Tuning a minibinder against GldC

GldC is a gliding motility-associated protein from Bacteroidota. The site addressed here combines a helical surface with a strand and nearby loops, including both ends of the chain.

Target sequence: MRKTQITVNVELDENHIPEKMTWHAQDGGIEAQETKATMISVWDDKTMEALRIDLWTKDMPVDHMKRFFHQILVSLGHTYQRATGEDDVAQWLEEKAEEFAVKSAIKM

Starting binder, 76 residues: SKYTQSPMGNFFVNQTFLNIYLAASAYKAGASKKELKEAAEKIKKLIEKAMKFMTPEDQKEFLEDVRKDIKKRFNQ

Predicted structure:
Amino acid sequence: MRKTQITVNVELDENHIPEKMTWHAQDGGIEAQETKATMISVWDDKTMEALRIDLWTKDMPVDHMKRFFHQILVSLGHTYQRATGEDDVAQWLEEKAEEFAVKSAIKM
Amino acid sequence: SKYTQSPMGNFFVNQTFLNIYLAASAYKAGASKKELKEAAEKIKKLIEKAMKFMTPEDQKEFLEDVRKDIKKRFNQ
């Protein structure tokens, strides 16, 4: 059995608000890389729920957050296609990512 | 699996297709030749990193899908 690890370290201020985050994935050569936002999703087989933790630091700019959401949406479309083979649904997801980019003013 | 079962292999695959999408968006928005060259170099590096987690057969499938995606996105 081979084990690997993906880690996010979070430093909190006095009010328990994220101040600094780093992430690590040694198998991919990522050690203590800083990030201002992370979104974690895990599947719970018992409850059939997607469990989510969404964190961002105090200094994460709003326009960067919009770009982060957009790139997440695009990437979810790619992942969905690879995981399920449902090309039509994946294309629909990408279309919604494009609509998001327009509505959020990332694109005209 | 499609291309690789490795968690980090999947990360680099995801980054490859995301950056192709972003490069095509930049191209349609009038990005400079310098900006497009930098994007192409980044995509090339991501492809190389992803392929380290793949068999030769999976590498061929991955590269074919990358070529198709680039053609599709830059021709729209």
């Amino acid at each position: 059995m081979r084990k690997t690890q993906i880690t996010v370290n979070v430093e909190l201020d006095e009010n328990h608000i994220p101040e600094k985050m780093t992430w690590h994935a040694q198998d991919g050569g990522i050690e203590a890389q800083e990030t201002k936002a992370t979104m974690i999703s895990v599947w719970d087989d018992k409850t059939m729920e997607a469990l989510r933790i969404d964190l961002w630091t105090k200094d994460m700019p709003v326009d960067h957050m919009k770009r982060f959401f957009h790139q997440i949406l695009v990437s979810l479309g790619h992942t969905y296609q690879r995981a399920t083979g449902e090309d039509d649904v994946a294309q629909w997801l990408e279309e919604k990512a494009e609509e998001f980019a327009v509505k959020s003013a990332i694109k005209m | 699996s499609k291309y690789t079962q490795s968690p980090m292999g999947n990360f680099f695959v995801n980054q490859t297709f995301l950056n192709i999408y972003l490069a095509a968006s930049a191209y349609k928005a009038g990005a400079s030749k310098k900006e497009l060259k930098e994007a192409a170099e980044k995509i090339k590096k991501l492809i190389e990193k992803a392929m380290k987690f793949m068999t030769p057969e999976d590498q061929k499938e991955f590269l074919e899908d990358v070529r198709k995606d680039i053609k599709k996105r830059f021709n729209q």

All structures and binding outcomes below are computed estimates, and none has been measured.

The binder starts with its first helix lying across the site and its third helix reaching target E94. Each mutant is built from the running best and compared with it, and substitutions always refer to the binder.

1. Q: What do Y3E and L22H do?

A: Computed binding goes down. Binder Y3, in a loop, rests against target R82, while L22 in the first helix grazes target Q71. The mutant cannot be placed reliably, so its contacts offer no explanation. The starting design stays.

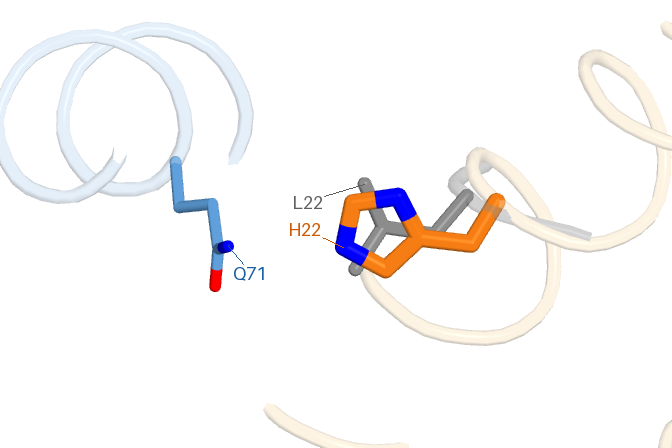
L22H beside target Q71, with the old side chain gray, the new one orange and the target blue. Here and below, any dashes link polar atoms that lie close in one sampled model; only those that persist from model to model count as bonds in the text.

2. Q: How do Y21F and S25G fare in the first helix?

A: The mutant ranks worse and is dropped. Both substitutions remove a hydroxyl: Y21 hydrogen-bonds to target H70 and E98, and S25 to target K107. Those bonds may matter, and glycine can loosen a helix, but there is no dependable pose to check.

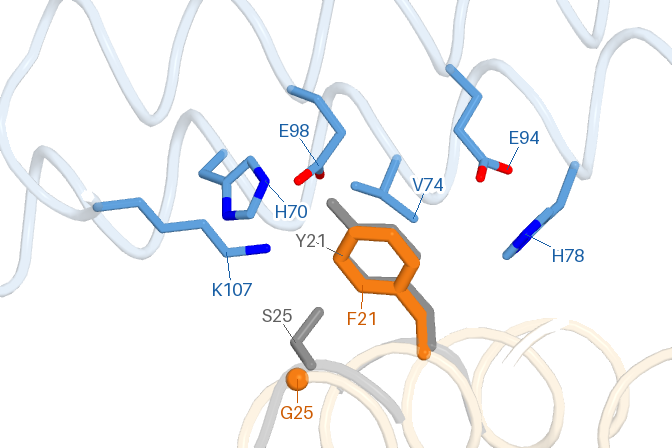
Y21F and S25G with target H70, V74, E94, E98 and K107.

3. Q: What about S25R with R73K?

A: Computed binding goes up, making this the running best. Arginine 25 trades serine's hydrogen bond to target K107 for a salt bridge with E98 and packing against H70, E98 and M108. In the third helix, lysine 73 preserves the bridge to target E94. Arginine's reach and charge plausibly explain the gain, though neither substitution is tested alone.

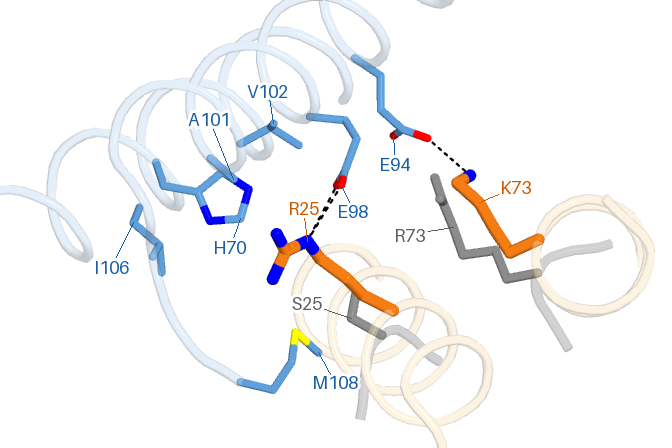
S25R and R73K with target H70, E94, E98 and M108.

4. Q: What follows from S6D, M8Y and F17W?

A: The calculation favors them, and all are carried forward. Loop position 6, previously without a steady partner, forms a salt bridge with target R2. In the first helix, tyrosine 8 keeps methionine's packing on target D27 and G28 and adds a hydrogen bond to T4. Tryptophan 17 lies against target H78, as phenylalanine did. The new polar contacts may outweigh some lost packing around target R82.

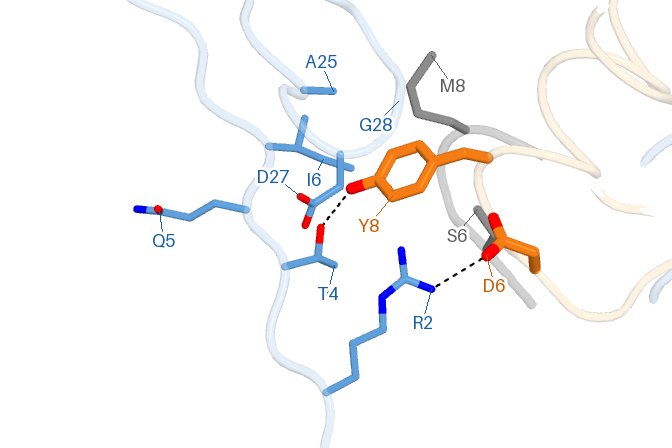
M8Y and S6D with target R2, T4, D27 and G28.

5. Q: How does the design respond to Y8T and A26W?

A: It ranks far worse, so neither is kept. Threonine 8 still meets target D27 and G28, even bonding to the G28 backbone, but loses T4. Tryptophan 26 presses on target M108, which alanine only brushed. Shortening residue 8 may be the cost, although added bulk at 26 could contribute.

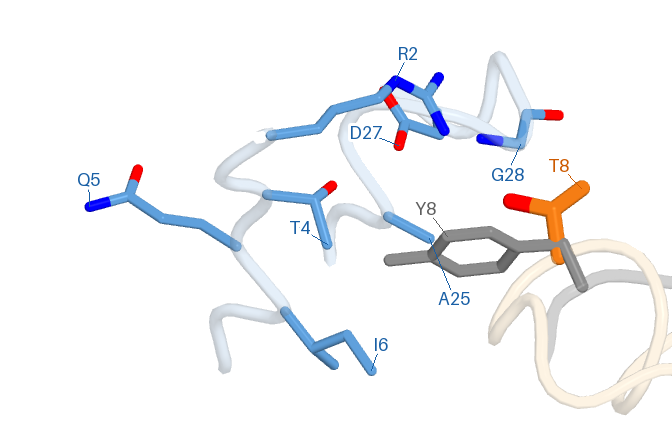
Y8T with target T4, D27 and G28.

6. Q: Where do D6T and L18Q lead?

A: Computed binding falls sharply, and the running best stands. Neutral threonine gives up the salt bridge to target R2. Leucine 18, midway along the first helix, packs against target Q71 and V74, whereas glutamine hydrogen-bonds to Q71 and leaves V74. That bond apparently cannot replace a charge pair and a hydrophobic contact.

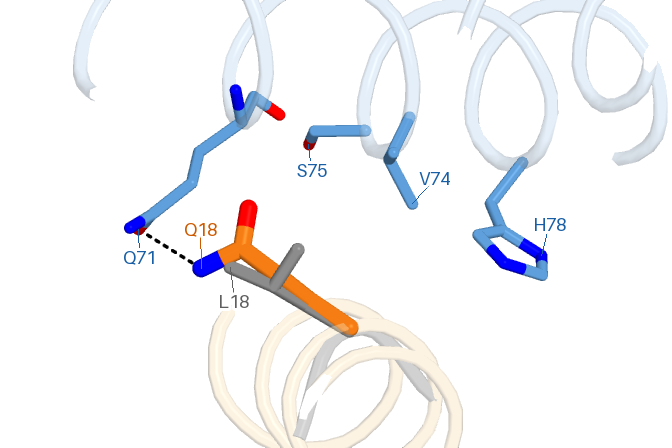
L18Q with target Q71, V74, S75 and H78.

7. Q: What happens with F12Y and N14G?

A: The mutant ranks better and becomes the running best. Phenylalanine 12 only skims target G28, but tyrosine's hydroxyl can bond to its backbone. Glycine 14 gives up a marginal contact with target T79. Nearby, binder Y8 gains packing on target I6, and binder F11 on target W23, suggesting that this end of the helix sits more snugly.

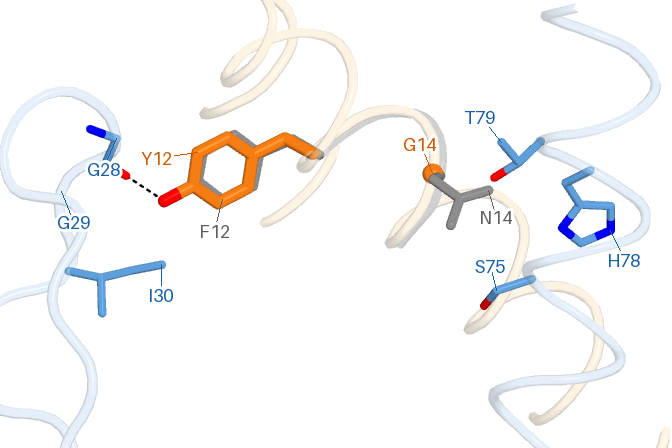
F12Y and N14G with target G28, I30, H78 and T79.

8. Q: What is the effect of E41K and K44I?

A: Computed binding is essentially unchanged, and the pair is not adopted. These second-helix positions have no steady target contact before or after, which probably explains why even a charge reversal is tolerated.

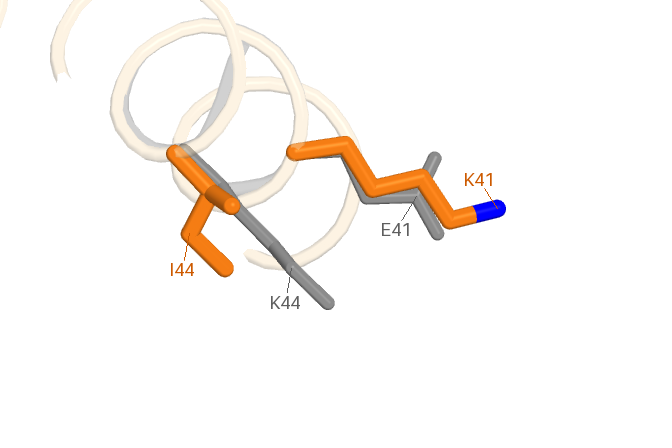
E41K and K44I, with no target residue close enough to draw.

9. Q: How do Y8I, N10M and R25Y perform?

A: They are strongly disfavored by the calculation and set aside. Isoleucine 8 loses target T4 and I6, and methionine 10 hardly reaches target R82, where asparagine packed. Tyrosine 25 rests on target H70, A101 and M108, but lacks arginine's bridge to E98 and its bonds to the I106 and M108 backbone. Packing seems a poor exchange for these polar links.

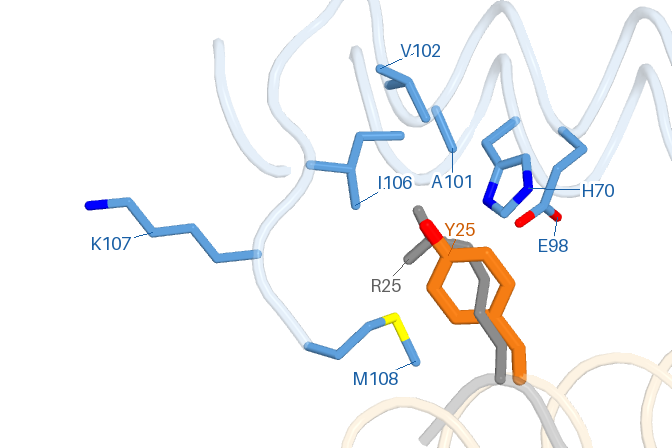
R25Y with target H70, E98, A101, I106 and M108.

10. Q: And Y12W, L22T and F53M together?

A: This mutant ranks far worse and is discarded. Tryptophan 12 loses the bond to the target G28 backbone, and the smaller threonine 22 loses leucine's packing on target Q71. Position 53, in the second helix, sheds a faint contact with target D27. Any of these losses could contribute.

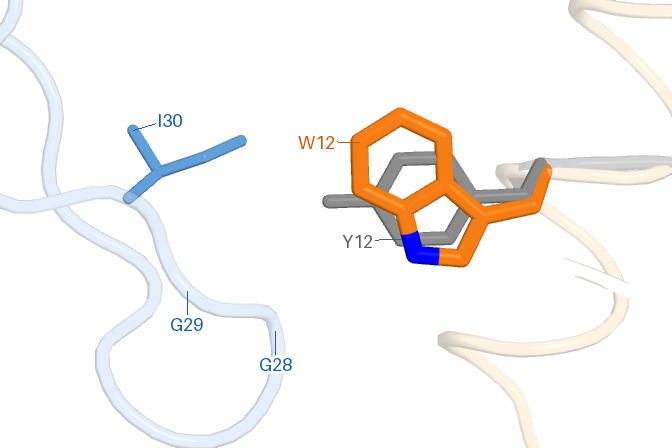
Y12W with target G28, G29 and I30.

11. Q: What comes of Y8M, R25Q and K73R?

A: Computed binding drops steeply, leaving the running best in place. Methionine 8 loses target T4 and I6, and binder D6 loses its bridge to target R2. Glutamine 25 bonds to target K107 but has no charge to pair with E98. Arginine 73 still bridges to target E94, so the other substitutions are the likelier causes.

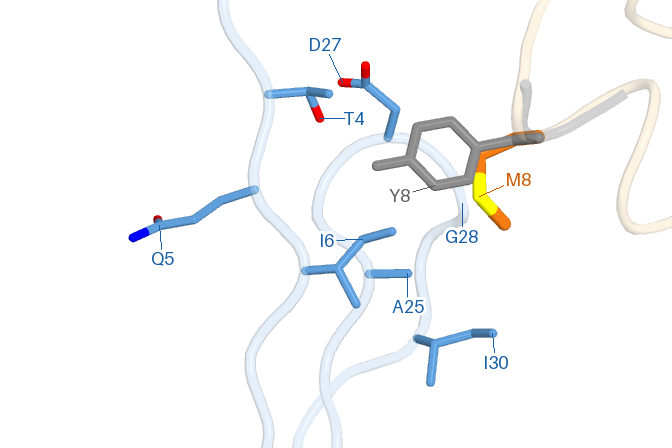
Y8M with target T4, I6, A25, D27 and G28.

12. Q: How does Y21S with R25I compare?

A: It ranks far worse and is not kept. Tyrosine 21 bonds to target H70 and E98 and packs against H70, V74 and E94, while serine merely grazes V74 and H78. Isoleucine 25 retains only packing on target M108. Binder K73 also loses its bridge to target E94, suggesting that the whole patch loosens.

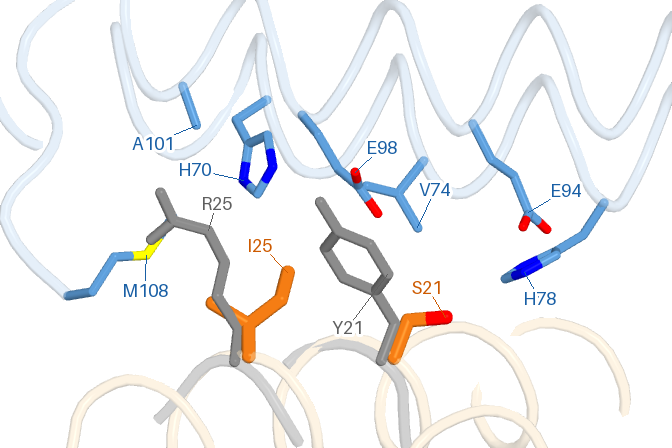
R25I and Y21S with target H70, V74, E94, E98 and M108.

13. Q: What do Y8E, F11Y and Y21D bring?

A: The calculation strongly disfavors them, and none is retained. No reliable pose emerges. The original rings sit against target D27 and G28 (Y8), W23 and I30 (F11), and H70, V74 and E94 (Y21). New acids near target D27, E94 and E98 could be repelled, but that is conjecture.

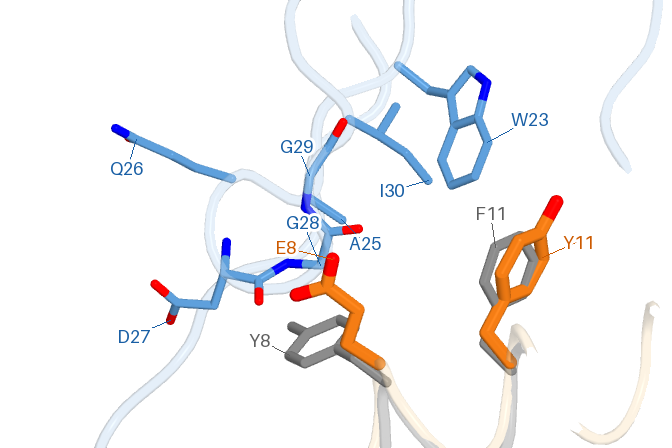
Y8E and F11Y laid onto the earlier design's pose, with target W23, D27, G28 and I30.

14. Q: What about N10R, L22H and E35L?

A: Computed binding goes far down, so the running best holds. Beforehand, N10 packs against target R82, L22 meets target Q71, and second-helix E35 brushes target M108. The mutant's placement is too uncertain to explain the result. Arginine might repel target R82, and both mutants carrying L22H lack a trustworthy pose, but neither substitution is isolated.

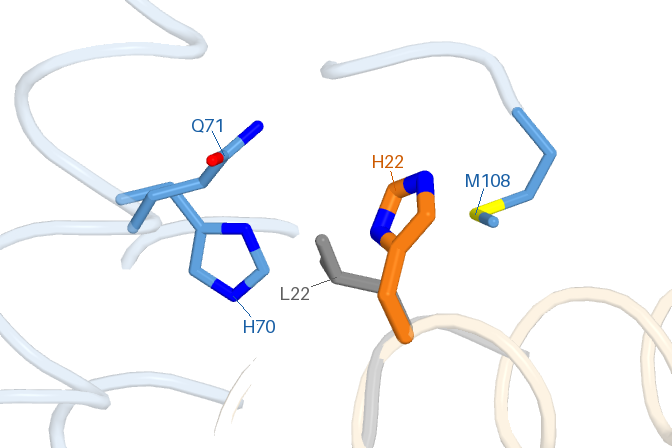
L22H with target H70, Q71 and M108.

15. Q: What if Y8M and R25S restore the starting residues?

A: The mutant ranks far worse, so tyrosine and arginine stay. Methionine packs on target A25, D27 and G28 but misses T4 and I6. Serine bonds to target K107 in place of the E98 bridge and backbone bonds. Binder Y12 also loses its bond to target G28, so both ends of the helix appear less firmly held.

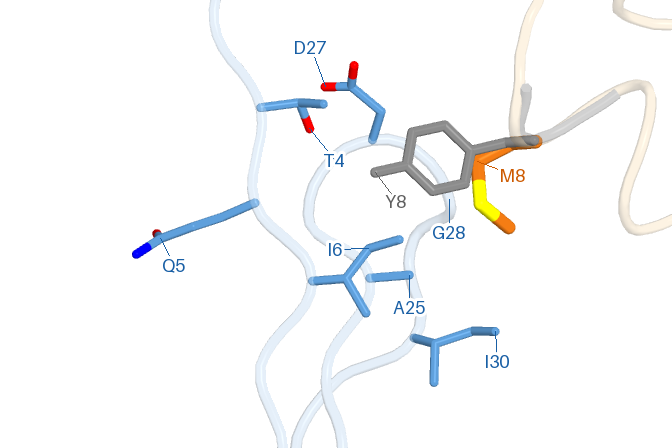
Y8M among target T4, I6, A25, D27 and G28.

16. Q: How do T16V, A29V and K44I fare?

A: Computed binding rises, and all three join the running best. Valine 29 reaches target M108, with which alanine had no steady contact, and a hydrogen bond from binder R25 shifts from the backbone of target M108 to that of K107. Positions 16 and 44 still lack steady partners. The new hydrophobic contact is a plausible cause, though effects within the binder cannot be excluded.

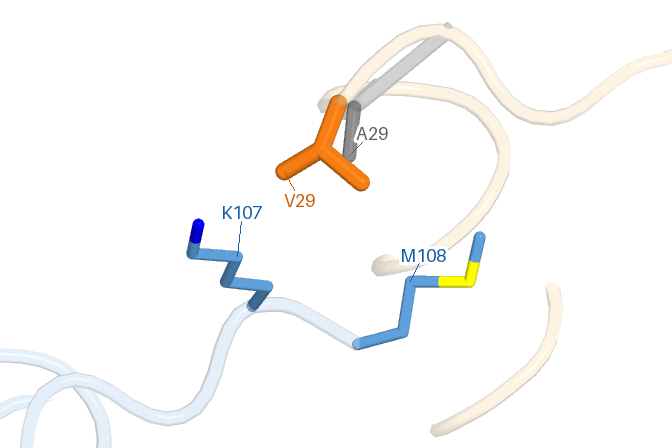
A29V with target K107 and M108.

17. Q: What results from D6W and K73Y?

A: The pair is heavily disfavored by the calculation and left out. Tryptophan 6 lies against target R2, and tyrosine 73 packs and hydrogen-bonds with target E94. Each keeps its partner but loses a salt bridge, suggesting that charge matters at one or both positions.

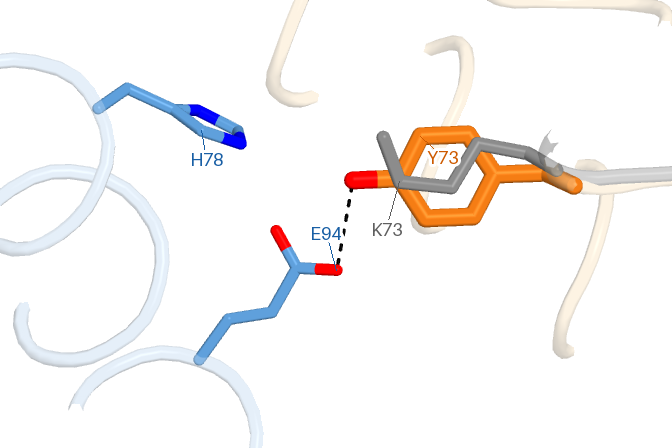
K73Y with target H78 and E94.

The best design overall is mutant 16, carrying S6D, M8Y, F12Y, N14G, T16V, F17W, S25R, A29V, K44I and R73K. It ranks far better than the start, and its interface is predicted with confidence.

Final sequence: SKYTQDPYGNFYVGQVWLNIYLAARAYKVGASKKELKEAAEKIIKLIEKAMKFMTPEDQKEFLEDVRKDIKKKFNQ

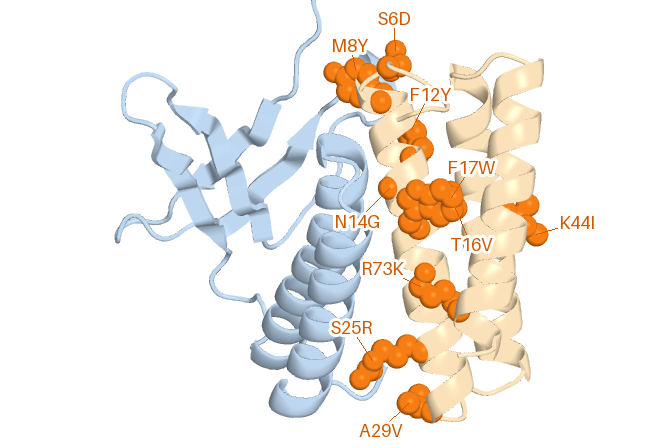
The final complex, with the target pale blue, the binder pale orange and side chains that differ from the start as orange spheres.

What does GldC want from a binder? The substitutions came in groups, so individual roles are inferred, but the predictions favor a helix held by polar contacts at both ends. At one end, tyrosines at binder 8 and 12 bond to target T4 and the G28 backbone. At the other, tyrosine 21 bonds to target H70 and E98, while arginine 25 pairs with E98 and reaches the backbone of the target's tail. Outside the helix, an acid at binder 6 suits target R2, and a base at binder 73 suits target E94.

For packing, the predictions favor aromatic or aliphatic side chains: binder F11 on target W23 and I30, W17 on target H78, L18 on target Q71 and V74, L22 on target Q71, and V29 on target M108. They disfavor combinations that replace the bonding tyrosines, put polar residues at 18 or 22, or trade a salt bridge for neutral packing or a hydrogen bond.